Biochemist: The surface this nanobody covers is a helix with several glutamates and a neighbouring beta strand, on a DUF503 domain-containing protein from Epsilonproteobacteria.

The target sequence is: MTLTYANLRIDLPFVSSKKGRRAIINSIKERLSKLNCSLLDISGEYPKEAEIAISFLSPNEQSAISKIEKIETLLETKFPEIEAVLTYDFI

The starting nanobody is: QLQLVESGGGLVQAGGSMRLSCAASGFTSLDRAGWHRQAPGKQRELVAKIGRISINYDDSVKGRFTISRDNTKNTVYLQMNSLKVEDTAVYYCAAADGTETLDFKYWGQGTQVTVSS

Predicted structure:
């Protein structure tokens, strides 16, 4: 059994307000929620950056990495306009 | 012919910084790559790996090391800051062949990093 914690850091250079950022974050969270992940918006005060905490359980590390790749594919295909980095750890 | 060549290793004092480079040739893309290290008498261990947007670090290097990639140069980097004597090892660049998530098929020759106190 593998517990994964991941941090999704997103650059949003075209966003001008926290309200605009929140709308984008909510869209991303809705899409990611279909992958059976726990999701928390932990973004700071700077509206051009977003940060989402992600956690999930998997049977093993191979399954966990496969879900990380599904997250990558989802972001690439559904949100091609954003630049993001996904940092993850197994606990 | 697929090839990975590391550079940038050498001698550095504890607390110092060093940047390793891994030039890849013959790869169509460098979507999955990583750095491993092997200290004398120890098993080779993962230091950092980078996917399309995903990054994973070994706990021993978090906050000190940064992996990055320049796709225009087909090059992977490891920026090592706040170096410790225990970071002394041969550092290897690795890349996947696109078929396995966990397996790196291609490996460089290694570059020695020595951290003196």
């Amino acid at each position: 059994m593998t517990l994964t914690y991941a941090n999704l850091r997103i650059d949003l250079p075209f966003v001008s307000s926290k309200k605009g950022r929140r709308a984008i974050i909510n869209s991303i969270k809705e899409r990611l929620s279909k992958l059976n992940c726990s999701l928390l918006d932990i973004s700071g005060e700077y509206p051009k950056e977003a940060e989402i905490a992600i956690s999930f359980l998997s049977p093993n590390e191979q399954s966990a990495i496969s879900k990380i790749e599904k997250i990558e594919t989802l972001l690439e295909t559904k949100f091609p306009e954003i630049e993001a980095v996904l940092t993850y750890d197994f606990i | 012919q697929l090839q990975l060549v590391e550079s940038g290793g050498g001698l550095v004092q504890a607390g110092g910084s060093m940047r390793l480079s891994c030039a890849a040739s013959g790869f169509t893309s460098l979507d999955r790559a990583g750095w491993h290290r092997q200290a004398p008498g120890k098993q080779r261990e993962l230091v950092a790996k980078i996917g399309r947007i995903s990054i994973n670090y070994d706990d021993s290097v978090k906050g000190r090391f940064t992996i990055s990639r320049d796709n225009t140069k087909n090059t992977v980097y490891l920026q090592m800051n706040s170096l410790k004597v225990e970071d002394t090892a041969v550092y290897y660049c690795a890349a996947a062949d696109g078929t396995e998530t966990l397996d790196f098929k291609y490996w460089g020759q290694g570059t020695q990093v020595t951290v003196s106190s």

Numbering is sequential along each chain, with no antibody scheme. How are the mutations judged?

Structural biologist: Each is made on the running best and compared with it. All structures and outcomes here are computed, not measured.

Biochemist: The first trial is R52I, in the binder's CDR2. What happens?

Structural biologist: Predicted affinity is lower. The arginine forms salt bridges with target E72 and E76 and hydrogen bonds to T73 and the E69 backbone. Isoleucine keeps only the backbone hydrogen bond and packing with E72. Binder I53 gains contact with target L75, but that apparently cannot replace a positive charge facing an acidic helix.

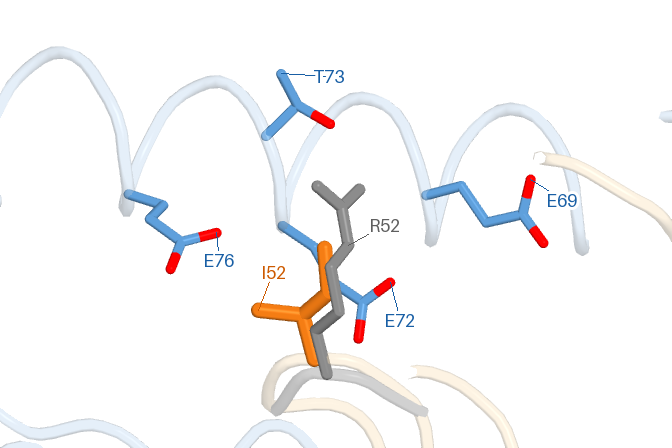
R52I beside target E69, E72, T73 and E76, with the old side chain gray, the new one orange and target residues blue. These views use one predicted model apiece and draw its polar contacts as dashes; some don't hold up in repeat predictions, and the text doesn't count them.

Biochemist: What about I55N, further along CDR2?

Structural biologist: Computed binding drops sharply. Binder I55 rests against target V85 while its backbone pairs with L86 and Y88 of the strand. With asparagine, no reliable complex is predicted. A polar side chain may be a poor support for that pairing.

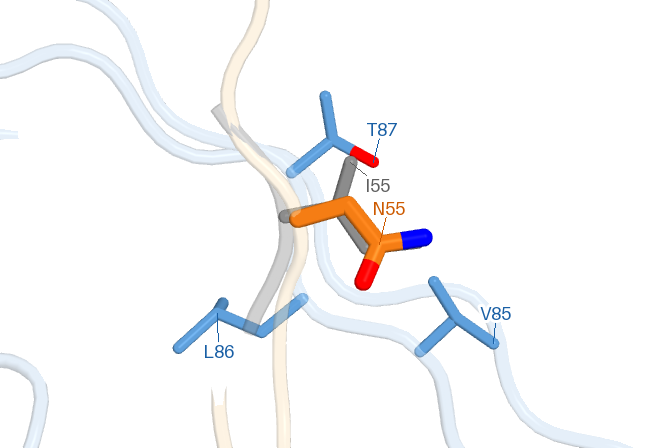
I55N laid onto the earlier design's pose, near target V85, L86 and T87.

Biochemist: And I53K, in the same loop?

Structural biologist: Predicted affinity is far lower. Binder I53 nestles against target E72, A84 and L86, with backbone hydrogen bonds to E72 and L86. The lysine variant cannot be placed with confidence, plausibly because it brings a charge into a largely nonpolar spot between helix and strand.

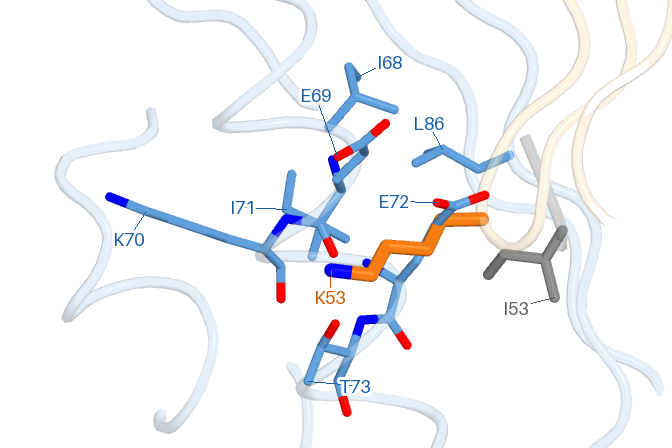
I53K laid onto the earlier design's pose, with target residues including I68, E72 and L86.

Biochemist: How does an aromatic ring fare there, with I53Y?

Structural biologist: Computed binding again falls a long way. No trustworthy pose emerges, so the tyrosine's contacts are unknown. Taken with the lysine result, this suggests that the space by target A84 and L86 suits a compact aliphatic group better than a longer side chain with a polar tip.

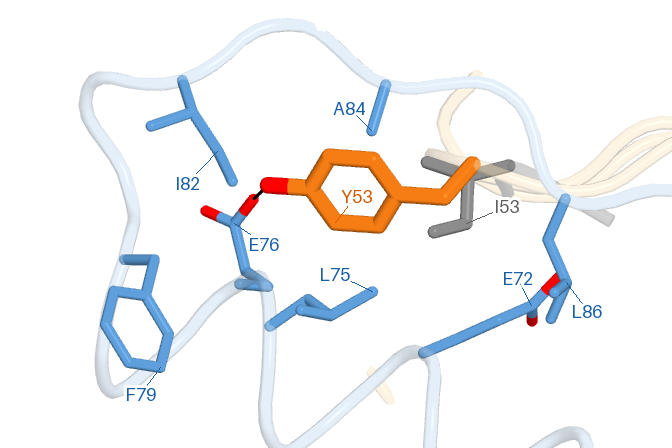
I53Y with target residues including E72, L75, A84 and L86.

Biochemist: S54T adds a methyl group to the next CDR2 residue. What does that do?

Structural biologist: It lowers predicted affinity greatly. Binder S54 hydrogen bonds to target E72 through its side chain and backbone, and lies against E72, L86 and Y88. Threonine retains a hydroxyl, yet the binder's placement becomes uncertain. I infer that there is little room for a branch.

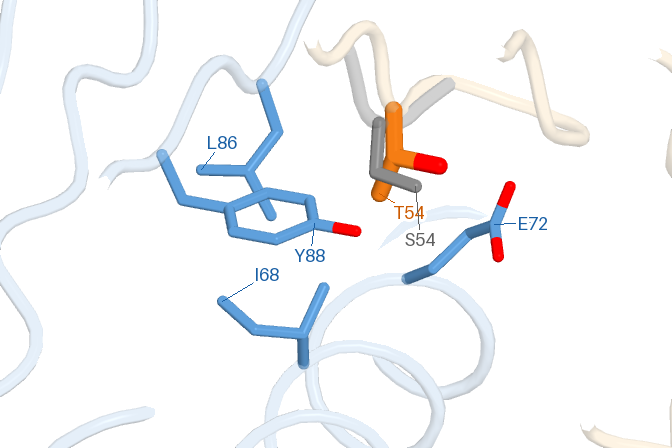
S54T among target I68, E72, L86 and Y88.

Biochemist: Back at binder position 55, what does I55M give?

Structural biologist: Higher predicted affinity, so it becomes the running best. Methionine keeps the contact with target V85 and the backbone pairing with L86 and Y88, while binder S54 loses its packing against E72. Those contacts don't explain the gain, though a flexible hydrophobic chain may fit the strand more comfortably.

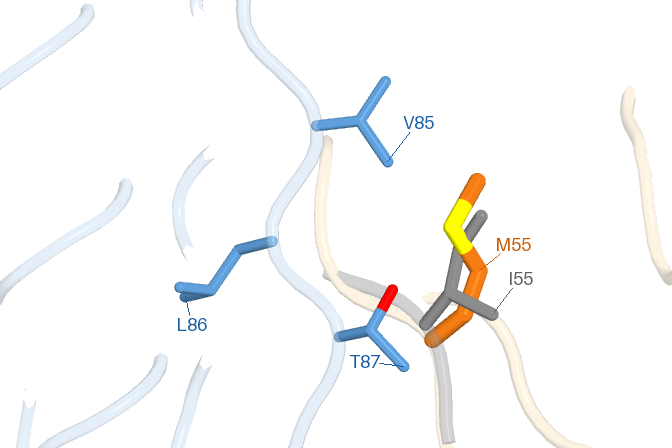
I55M beside target V85, L86 and T87.

Biochemist: With M55 carried forward, what about K49R, at the start of CDR2?

Structural biologist: Computed binding goes up, and R49 is kept too. The lysine only grazes target I65 and Y88, whereas arginine settles against I65 on the helix. The charge is unchanged, so the benefit probably comes from its longer reach and broad, flat end.

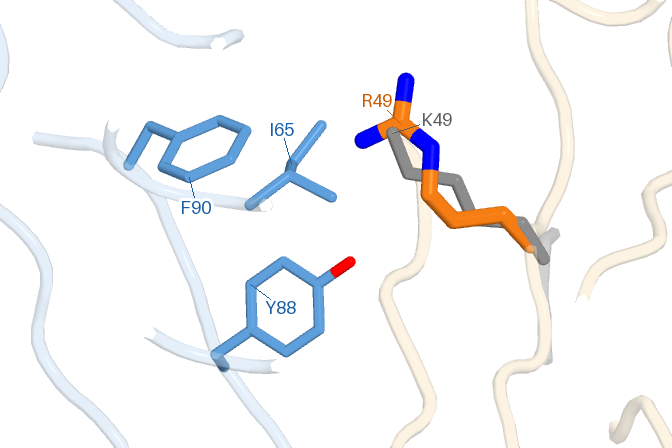
K49R near target I65, Y88 and F90.

Biochemist: How does M55T compare with that design?

Structural biologist: Its predicted affinity is lower, so methionine stays. Threonine preserves the backbone hydrogen bonds to target L86 and Y88 but loses the V85 contact. Isoleucine and methionine both make that contact, and asparagine fares badly, which points to a need for a sizeable nonpolar side chain.

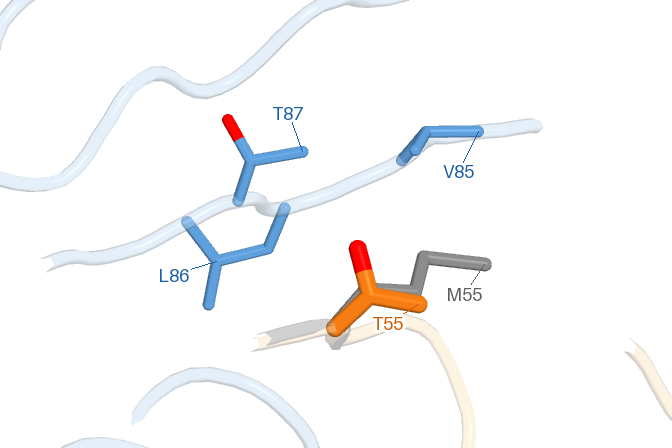
M55T alongside target V85, L86 and T87.

Biochemist: What is the outcome of S54F in CDR2?

Structural biologist: A large fall in computed binding, with no dependable model of the complex. Phenylalanine removes the hydroxyl that bonds to target E72 and would need much more space beside L86 and Y88. Crowding would account for both this and the threonine result.

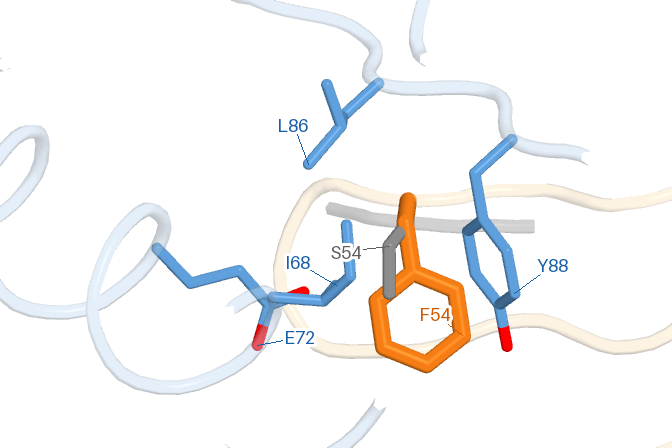
S54F with target I68, E72, L86 and Y88.

Biochemist: Moving to CDR3, what does T99G do?

Structural biologist: Predicted affinity is essentially unchanged, and the running best keeps T99. Neither threonine nor glycine makes a lasting contact with the target, so there seems to be little to gain or lose by removing this side chain.

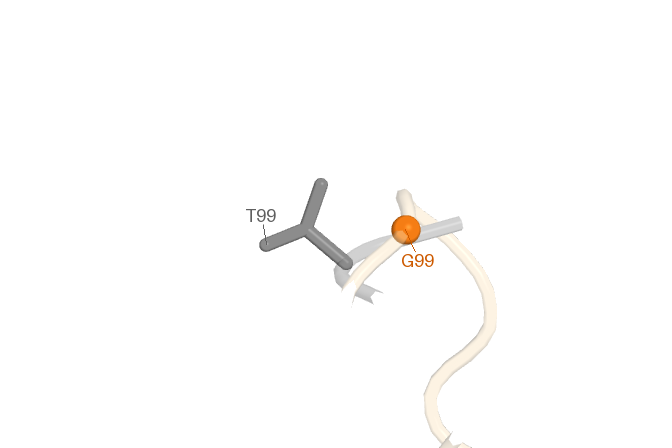
T99G, with no target residue close enough to be drawn.

Biochemist: And N56W, in CDR2?

Structural biologist: Computed binding rises, and W56 joins R49 and M55 in the running best. Asparagine touches target Y88 and hydrogen bonds to its backbone. Tryptophan gives up that bond but lies against both Y88 and F90. Covering this aromatic patch with a large ring appears to be worth the exchange.

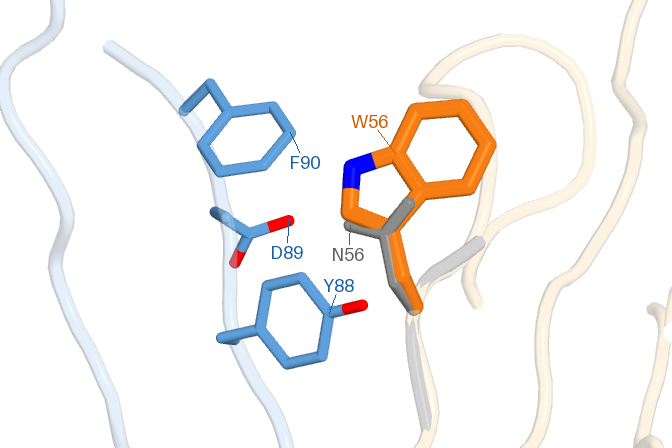
N56W beside target Y88, D89 and F90.

Biochemist: On that background, how does R49L do?

Structural biologist: Predicted affinity is lower, so R49 remains. Where arginine presses against target I65, leucine only brushes I65 and Y88, much as lysine does. Binder R32 picks up packing with target E69, without making up the loss. Reach seems to matter more at position 49 than hydrophobicity alone.

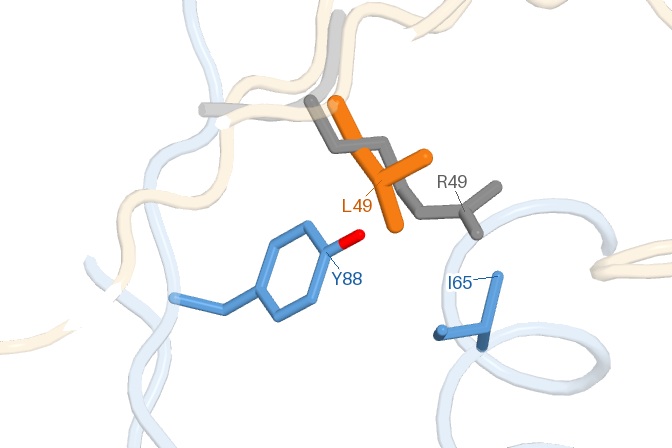
R49L near target I65 and Y88.

Biochemist: What happens in CDR1 with R32H?

Structural biologist: Computed binding goes down. Binder R32 forms a salt bridge with E69 on the target helix. Histidine still touches E69, but it is shorter and mostly uncharged at neutral pH, and the missing salt bridge is the likely cost.

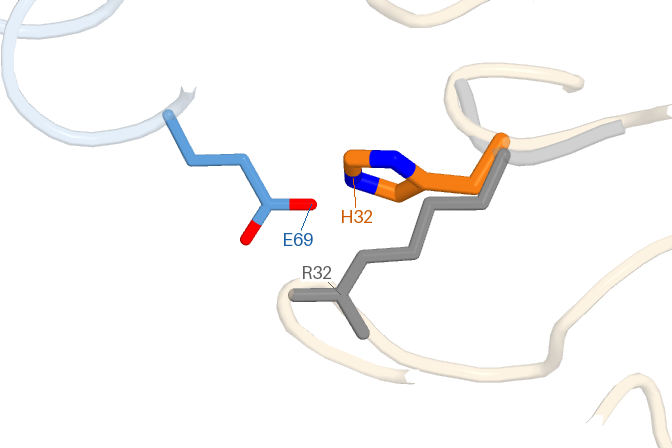
R32H next to target E69.

Biochemist: Returning to CDR2, what about R52N?

Structural biologist: That gives lower predicted affinity. Asparagine keeps the backbone hydrogen bond to target E72 and makes a hydrogen bond to E76. Gone are the salt bridges, the packing against E72 and T73, and the hydrogen bonds to T73 and the E69 backbone. Since neither isoleucine nor asparagine matches arginine, its charge and length probably both count.

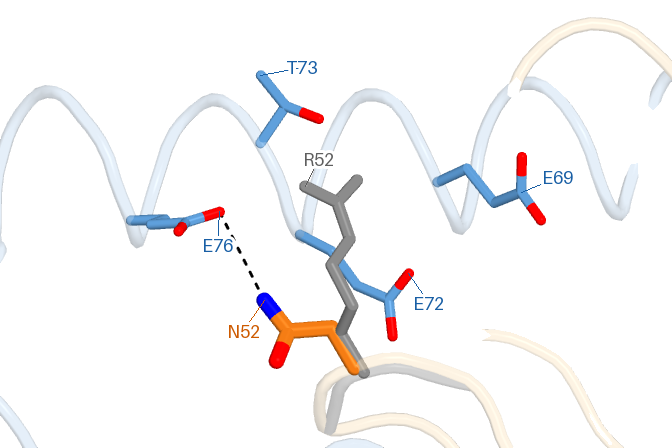
R52N facing target E69, E72, T73 and E76.

Biochemist: And R32G, which removes that CDR1 side chain altogether?

Structural biologist: Computed binding declines, so R32 stays. Glycine has no stable contact with the target. Binder R49 now forms a salt bridge with target E69 and a hydrogen bond to Y88, while binder L102 loses contact with target Q62. Giving E69 a different partner apparently doesn't compensate.

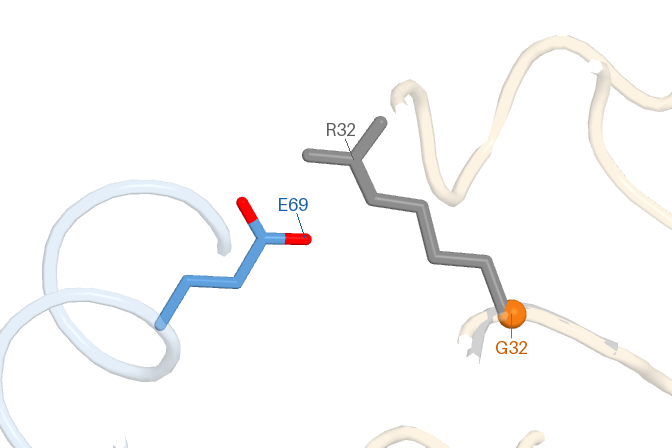
R32G near target E69.

Biochemist: What does G51S, in CDR2, do?

Structural biologist: Predicted affinity is much lower, and glycine is retained. Binder G51 only skims target E72. Serine lightly touches E69 and E72, and binder R49 gains a hydrogen bond to target Y88. These contacts don't account for so large a drop. Perhaps the loop needs a backbone shape that glycine adopts more easily.

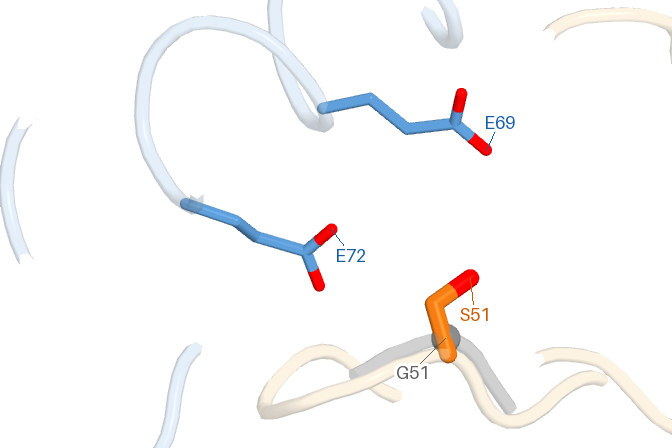
G51S beside target E69 and E72.

Biochemist: Which design comes out best overall?

Structural biologist: The one carrying K49R/I55M/N56W. Its predicted affinity is far higher than that of the starting nanobody, and its interface is modelled with confidence.

Its sequence is: QLQLVESGGGLVQAGGSMRLSCAASGFTSLDRAGWHRQAPGKQRELVARIGRISMWYDDSVKGRFTISRDNTKNTVYLQMNSLKVEDTAVYYCAAADGTETLDFKYWGQGTQVTVSS

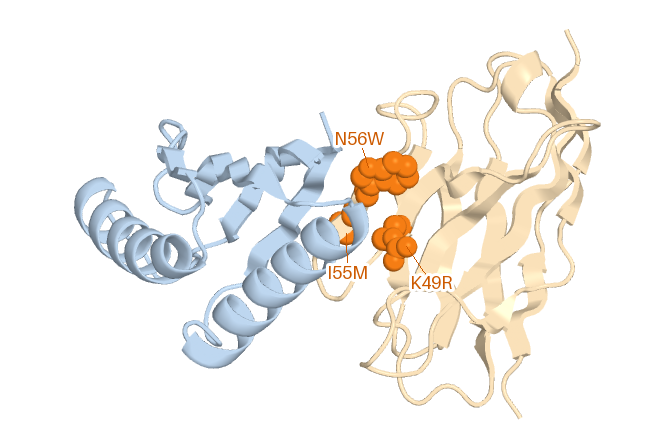
The whole final complex, with the target pale blue, the binder pale orange and the side chains of K49R/I55M/N56W as orange spheres.

Biochemist: So what does this target want from a binder?

Structural biologist: The predictions favor a CDR2 that pairs its backbone with the target strand at L86 and Y88 and covers the nearby nonpolar surface. On the binder, that means a compact aliphatic residue at 53 against target A84 and L86, methionine at 55 against target V85, and a large aromatic at 56 across target Y88 and F90.

Along the helix they favor arginines: binder R32 for target E69, binder R52 for target E72 and E76, and binder R49 to reach target I65. Binder positions 51 and 54 do best small, as glycine and as a serine that hydrogen bonds to target E72.

Further out, binder L102 lies against target Q62 and I65, and the binder's framework K62 forms a salt bridge with target D89. Binder D59 also sits near D89, with the same charge. No trial tests those positions, so their importance is uncertain.

The predictions argue against giving up the positive charge at binder 32 or 52, shortening 49, or putting a small polar residue at 55. The largest computed losses come from asparagine at 55, lysine or tyrosine at 53, and added bulk at 51 or 54, where even a modest enlargement is best avoided.